User: The target is a Trigger factor C-terminal domain-containing protein from a marine sediment metagenome.

Target sequence: MTLIVNGEKIEDSIIQQEAERLRPSYEQAFKDMDPKEREAQLLDWSRENVIERVLINQEAKKNDDPIPEAPRARPESSCESSAH

Starting nanobody, numbered sequentially along the chain: QVQLVESGGGVVQTGDSLMLSCTVSGHSFSRSMVGWFRQTPRKQREFVAAITGRYGAEIYGNSVKGRFTVSRDNAKNMVYLRMNSLKPEDTAVYFCAVLRRFRGGVSDPSDYDYWGQGTQVTVSS

Predicted complex (target, then binder):
């Protein structure tokens, strides 16, 4: 599965890696939550963390790098409107 | 980006109930975790309760477990703290806060990114 942020593809393995990084402290914090919902919430937050990290890196590159002619993300209502 | 406004504070007597409200504006309210903290002049902000966005998971500090209930109404962008069986030691300024990124905890003020200005709750004996 691939998440796209301003034209940059993010592999599902990166989201899973973030989830595993958070898991020990996360599962302690939410130990009483239903395990299925807990896993889904972890993945949601891992996705948000990765998206934010990518956006920060993209913004930093605008300040320090040559003109960013890479394809822009599609109008990103699809992520923000994912509540179809 | 995210703005929080608390309301509902006031002066009540020991044993009374009170409900605080937090209006949250900005992006991704339905996914954000909202926490309640409280502070007295001589102490650091103490974690009170929190509720996650989509799944509504609730977490309570030990001093309020069983007496306080946190809830949310995503249609109204509001989070509530219902406080029952109030004691004088519950007297504090109560703050709501938003945690956008999980960084290893949910009960420390440093885990939260945006804060309201607070509302005073005073419990008389």
């Amino acid at each position: 599965m691939t998440l796209i942020v301003n034209g940059e593809k993010i592999e599902d393995s990166i989201i899973q890696q973030e989830a595993e990084r958070l898991r020990p402290s996360y599962e302690q914090a939410f130990k009483d939550m239903d395990p299925k919902e807990r896993e889904a919430q972890l993945l949601d937050w891992s996705r948000e963390n990765v998206i934010e990290r990518v956006l920060i890196n993209q913004e930093a590159k605008k300040n320090d790098d040559p003109i960013p002619e890479a394809p822009r993300a599609r109008p990103e209502s699809s992520c923000e409107s994912s509540a179809h | 980006q995210v703005q929080l406004v608390e309301s509902g504070g006031g002066v009540v007597q020991t044993g009374d109930s009170l409900m605080l409200s937090c209006t949250v504006s900005g992006h991704s309210f339905s996914r954000s975790m909202v926490g309640w903290f409280r502070q007295t002049p001589r102490k650091q902000r103490e974690f009170v309760a929190a509720i996650t966005g989509r799944y509504g998971a609730e977490i309570y500090g030990n001093s309020v477990k069983g007496r306080f209930t946190v809830s949310r109404d995503n249609a109204k962008n509001m989070v509530y703290l219902r406080m029952n069986s109030l004691k004088p030691e519950d007297t504090a300024v109560y703050f709501c806060a938003v945690l956008r990124r999980f960084r290893g905890g949910v009960s420390d003020p440093s885990d939260y990114d945006y804060w309201g200005q607070g509302t005073q709750v005073t419990v008389s004996s």

Expert: All structures and effects on binding here are computed predictions, not measurements.

User: What do the nanobody substitutions T52H, Y55W, R101W and F102I do?

Expert: Predicted binding is greatly reduced. In the parent sequence, T52, Y55 and F102 cover much of the site, including target F30, Q41 and W45, while R101 pairs with target E52. The variant cannot be placed reliably, so its contacts are unknown.

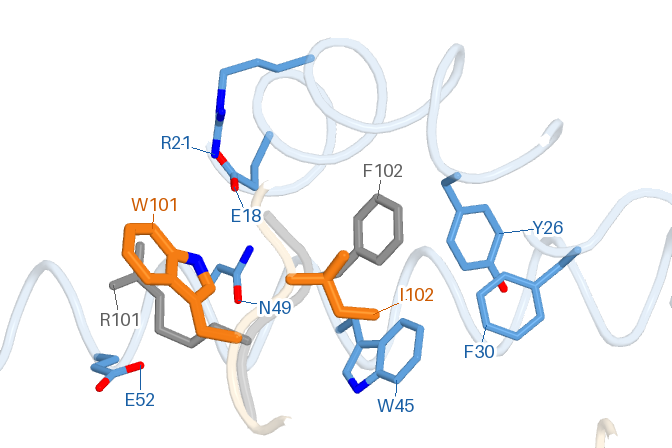
F102I and R101W overlaid on the parent pose near target F30, W45 and E52, with old side chains gray, new ones orange and target residues blue. Dashes in these pictures mark polar contacts in a single prediction; some don't hold up in repeat predictions, and the text doesn't count them.

User: What about Y55G with V106Y?

Expert: Computed binding goes down, and the pose is uncertain. Glycine removes the CDR2 ring lying against target M33, E37, A40 and Q41, while tyrosine adds bulk where V106 meets target F30. Either could be responsible.

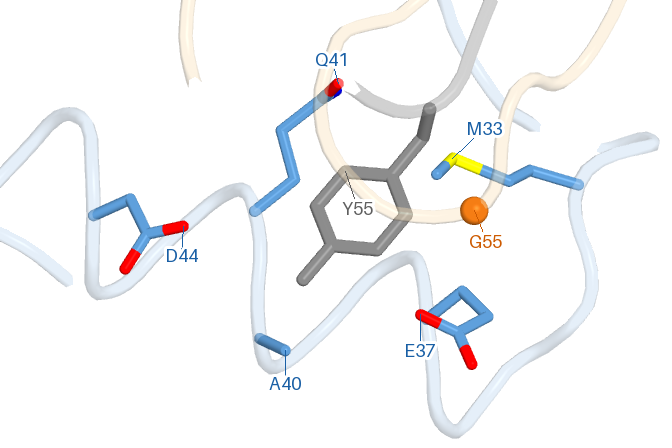
Y55G beside target M33, E37, A40 and Q41.

User: And R31N, M33F, R54K and R101G?

Expert: This design is computed to be strongly unfavorable. The parent's arginines 31, 54 and 101 form salt bridges with target E48, D44 and E52, respectively. Removing two charges, or enlarging binder M33 against target F30 and W45, may hurt, but no dependable pose emerges.

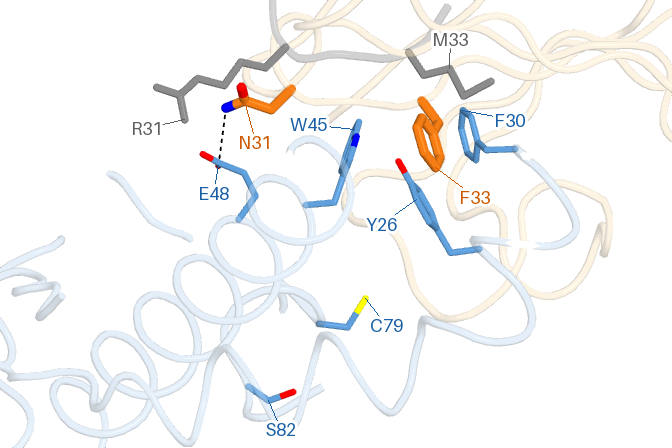
R31N and M33F near target F30, W45 and E48.

User: How do M33I, Y55D, R100E and D108E fare?

Expert: Predicted binding falls sharply, with no clear pose. Y55D trades a packed ring for an acid near target E37, and R100E reverses a charge near target W45. Repulsion from this acidic site is plausible.

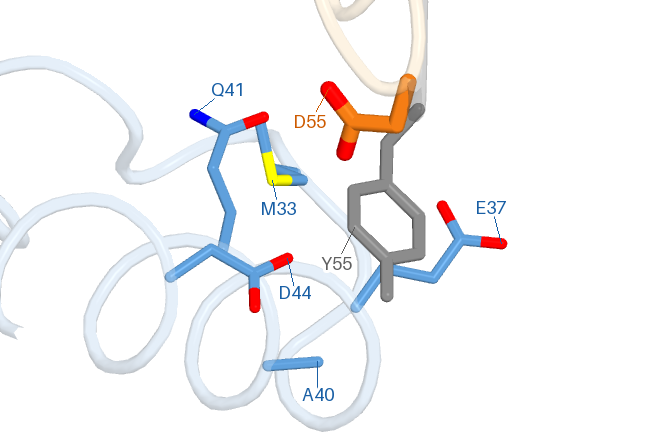
Y55D near target E37, Q41 and D44.

User: What happens with M33D and Y55S?

Expert: Computed binding drops steeply. Binder M33 normally rests against target F30 and W45, where burying aspartate would probably be costly, and serine cannot span the surface Y55 covers. The new contacts are unresolved.

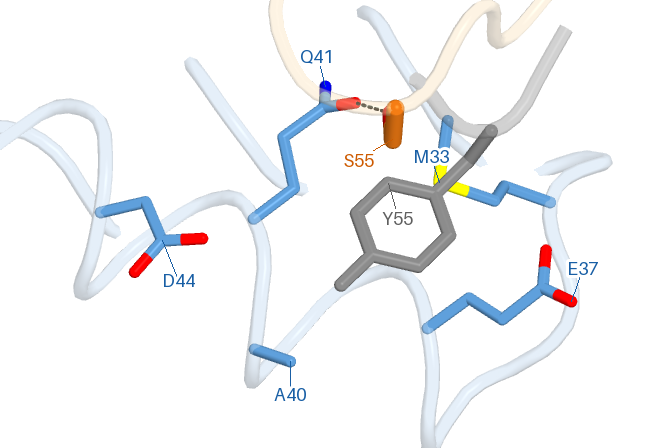
Y55S beside target M33, E37 and Q41.

User: What about R54W and R101Y?

Expert: Predicted binding is improved, and this design becomes the parent sequence. In CDR2, W54 exchanges a salt bridge to target D44 for packing against Q41, D44 and W45. In CDR3, Y101 gives up the bridge to target E52 and lies along E48, N49 and E52.

The nanobody shifts, bringing R31 against target E48, while R100 gains a salt bridge to E48 and a backbone hydrogen bond with target W45. Broad rings may suit these helical surfaces better than single charge pairs, though neither substitution is isolated.

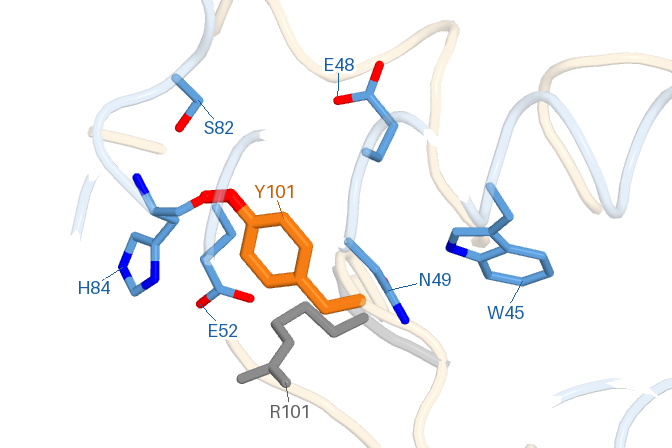
R101Y beside target E48, N49 and E52.

User: From that parent, what do R31K, M33L, W54I and Y101R do?

Expert: They are computed to be highly unfavorable. K31, I54 and R101 only graze the target, and L33 keeps target W45 but loses F30. In the shifted pose, binder R100 also loses both new bonds. Removing the two rings is a likely contributor.

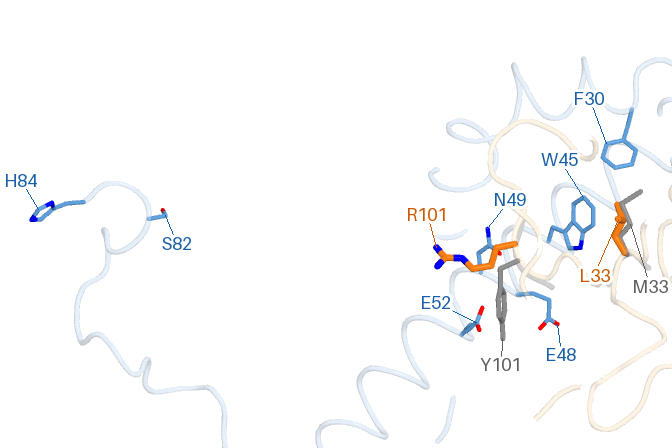
Y101R and M33L near target F30, W45, N49 and E52.

User: And I59L with F102W?

Expert: Predicted binding is much reduced. In the parent, I59 touches target F30, and F102 sits among target L22, S25, Y26 and W45. Both replacements stay hydrophobic, and without a trustworthy pose the contacts do not explain the loss.

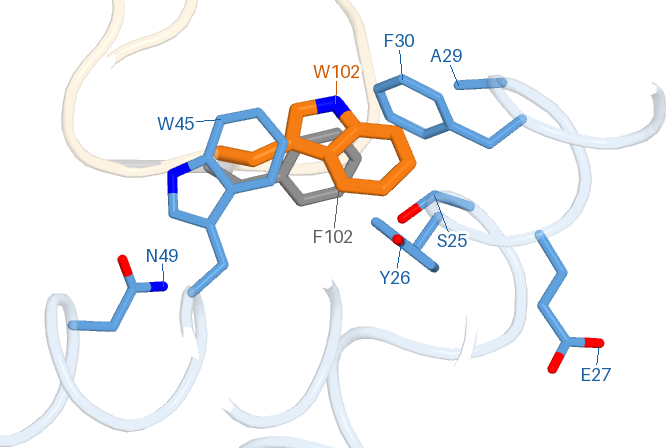
F102W overlaid on the parent pose near target S25, Y26 and W45.

User: How about Y55F, L99D, R100F and Y114W?

Expert: Computed binding goes far down, leaving no reliable pose. L99D puts a charge where leucine meets target W45, and R100F removes the partner of target E48. These may matter more than losing the Y55 hydroxyl or replacing binder Y114, which has no stable contact.

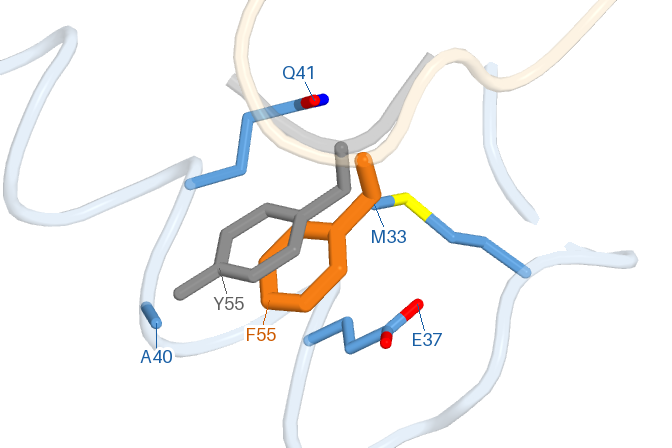
Y55F overlaid on the parent pose near target M33, E37 and Q41.

User: What do T52A, A57M, L99F and V106E give?

Expert: Predicted binding is heavily reduced. Alanine cannot reproduce threonine's side-chain chemistry where T52 hydrogen-bonds to target Q41. The other substitutions add bulk or charge around target F30 and W45, possibly disrupting packing, although the variant's placement is uncertain.

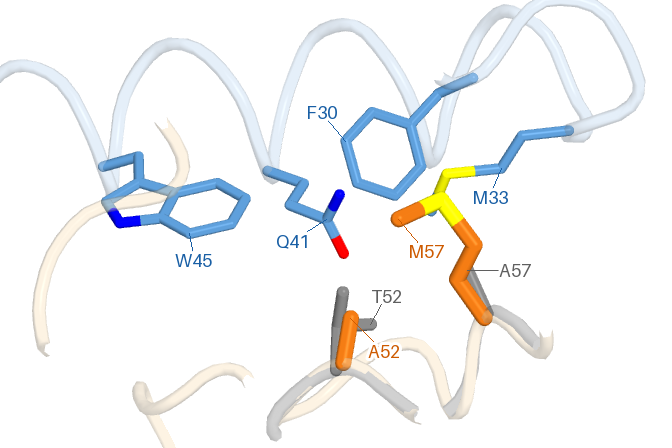
A57M and T52A overlaid on the parent pose near target F30, M33, Q41 and W45.

User: And R31K, W54A, Y101D and F102I?

Expert: The combination is computed to be very unfavorable. Three interface rings disappear, and aspartate arrives where Y101 contacts target E48 and E52. Lost packing and repulsion are reasonable guesses, with no settled pose to confirm them.

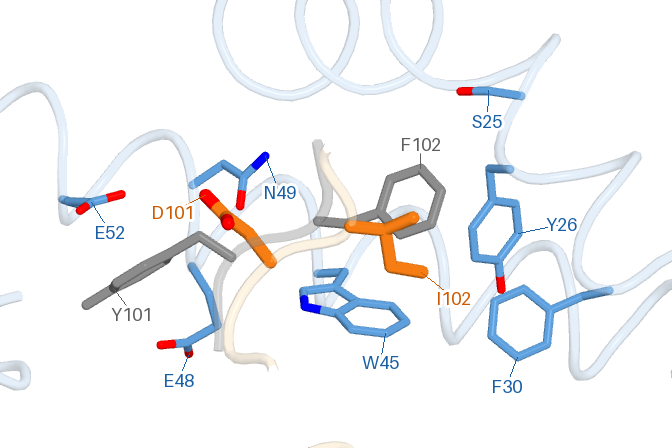
F102I and Y101D overlaid on the parent pose near target Y26, W45, E48 and E52.

User: What about L99W and V106T?

Expert: Computed binding goes down. W99 still contacts target W45, while T106 keeps target F30 but loses A29. As the nanobody shifts, R31 and R100 gain polar contacts, but W54 leaves target Q41 and W45, and binder M33 leaves F30. The lost packing seems to outweigh the gains.

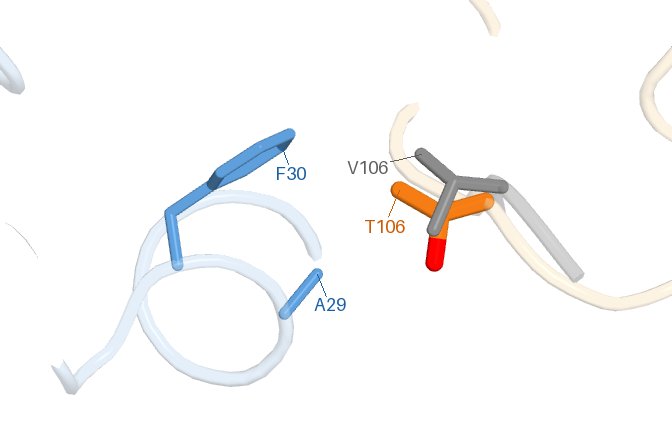
V106T beside target A29 and F30.

User: How do S30E, R31K, M33L and F102W fare?

Expert: Computed binding goes up, making this the parent sequence. W102 retains phenylalanine's contacts, adds target A29 and F30, and hydrogen-bonds to target S25, plausibly through its ring NH. The pose shifts, and binder V106 leaves A29 and F30. In CDR1, position 30 still makes no stable contact, K31 touches target E48 without the salt bridge, and L33 keeps only target W45.

W102 is a tempting explanation, but F102W also appears in the unfavorable design with I59L, so the accompanying substitutions matter.

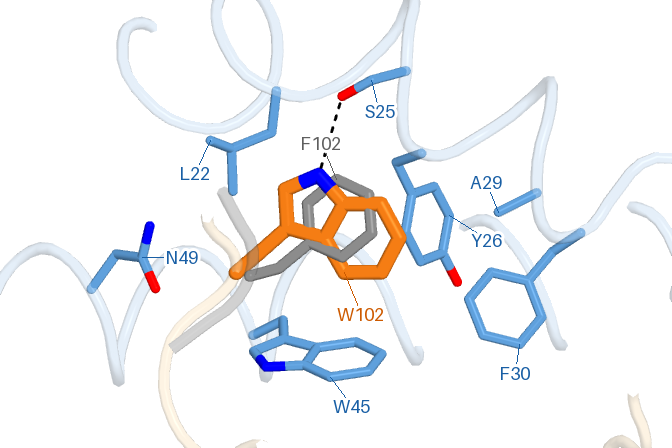
F102W among target L22, S25, Y26, A29, F30 and W45.

User: From there, what do I59Y, W102F, R103K and G104P do?

Expert: Predicted binding is greatly reduced, and no firm pose emerges. Phenylalanine cannot hydrogen-bond to target S25, though earlier parents accommodate it. Proline may distort CDR3, Y59 may crowd target F30, and lysine may weaken the salt bridge from R103 to target E52.

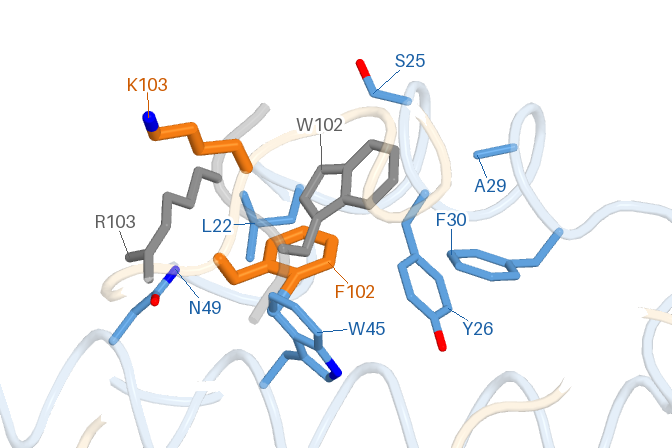
W102F and R103K with target S25, F30, W45 and N49.

User: And W54T, L99M, R100E and Y101R?

Expert: Computed binding falls a long way. M99 still meets target W45, but T54 merely brushes target D44, and E100 loses arginine's bonds. R101 bridges to target E52 yet approaches the like-charged target R21. Binder T52 also loses W45, and W102 its backbone hydrogen bond to target N49, suggesting wider loosening.

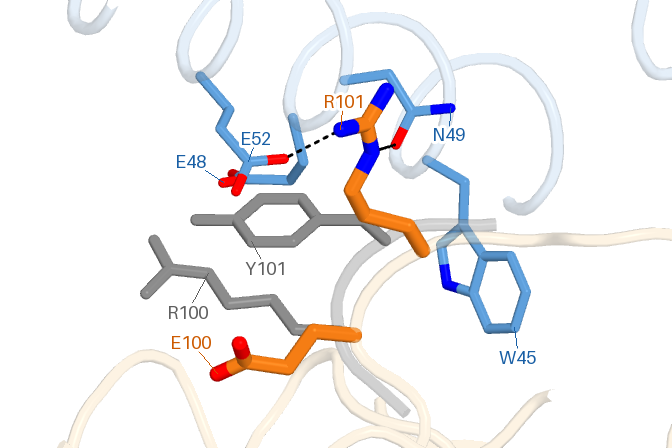
Y101R and R100E near target W45, E48, N49 and E52.

User: What about T52M, Y55W, R103Y and G104Y?

Expert: These are computed to be strongly unfavorable. T52M removes a small residue bonded to target Q41, and R103Y removes the charge facing target E52. Larger side chains at binder positions 55 and 104 may crowd the site, but the pose is undetermined.

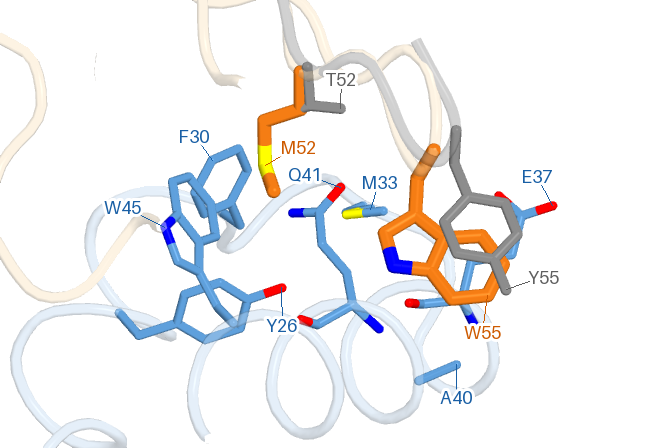
Y55W and T52M overlaid on the parent pose near target F30, E37, Q41 and W45.

User: Which design is best overall?

Expert: The one carrying S30E, R31K, M33L, R54W, R101Y and F102W, whose predicted binding is greatly improved over the start, with a confidently modelled interface: QVQLVESGGGVVQTGDSLMLSCTVSGHSFEKSLVGWFRQTPRKQREFVAAITGWYGAEIYGNSVKGRFTVSRDNAKNMVYLRMNSLKPEDTAVYFCAVLRYWRGGVSDPSDYDYWGQGTQVTVSS

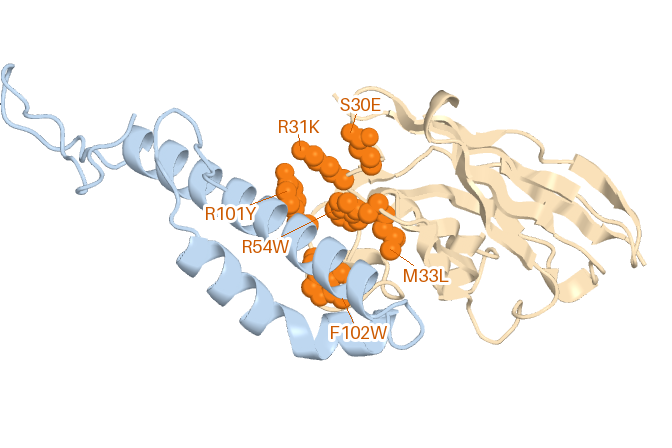
The final complex, with the target pale blue, the binder pale orange and substituted side chains as orange spheres.

User: What does this target want from a binder?

Expert: The predictions favor aromatic coverage of the helical surface around target F30 and W45. Binder W102 spans both and hydrogen-bonds to target S25 and N49. W54 and Y55 cover the region around target Q41, and Y101 lies along target E48, N49 and E52.

Compact or aliphatic binder residues fill in: T52, which bonds to target Q41, plus L33, A57, I59 and L99. Positive charge fits at binder R100 and R103, opposite target E48 and E52.

The predictions disfavor designs that strip the rings, enlarge binder positions 52 or 57, or put acids at 33, 55 or 99 through 101. Because every design changes several residues, these individual preferences remain inferences.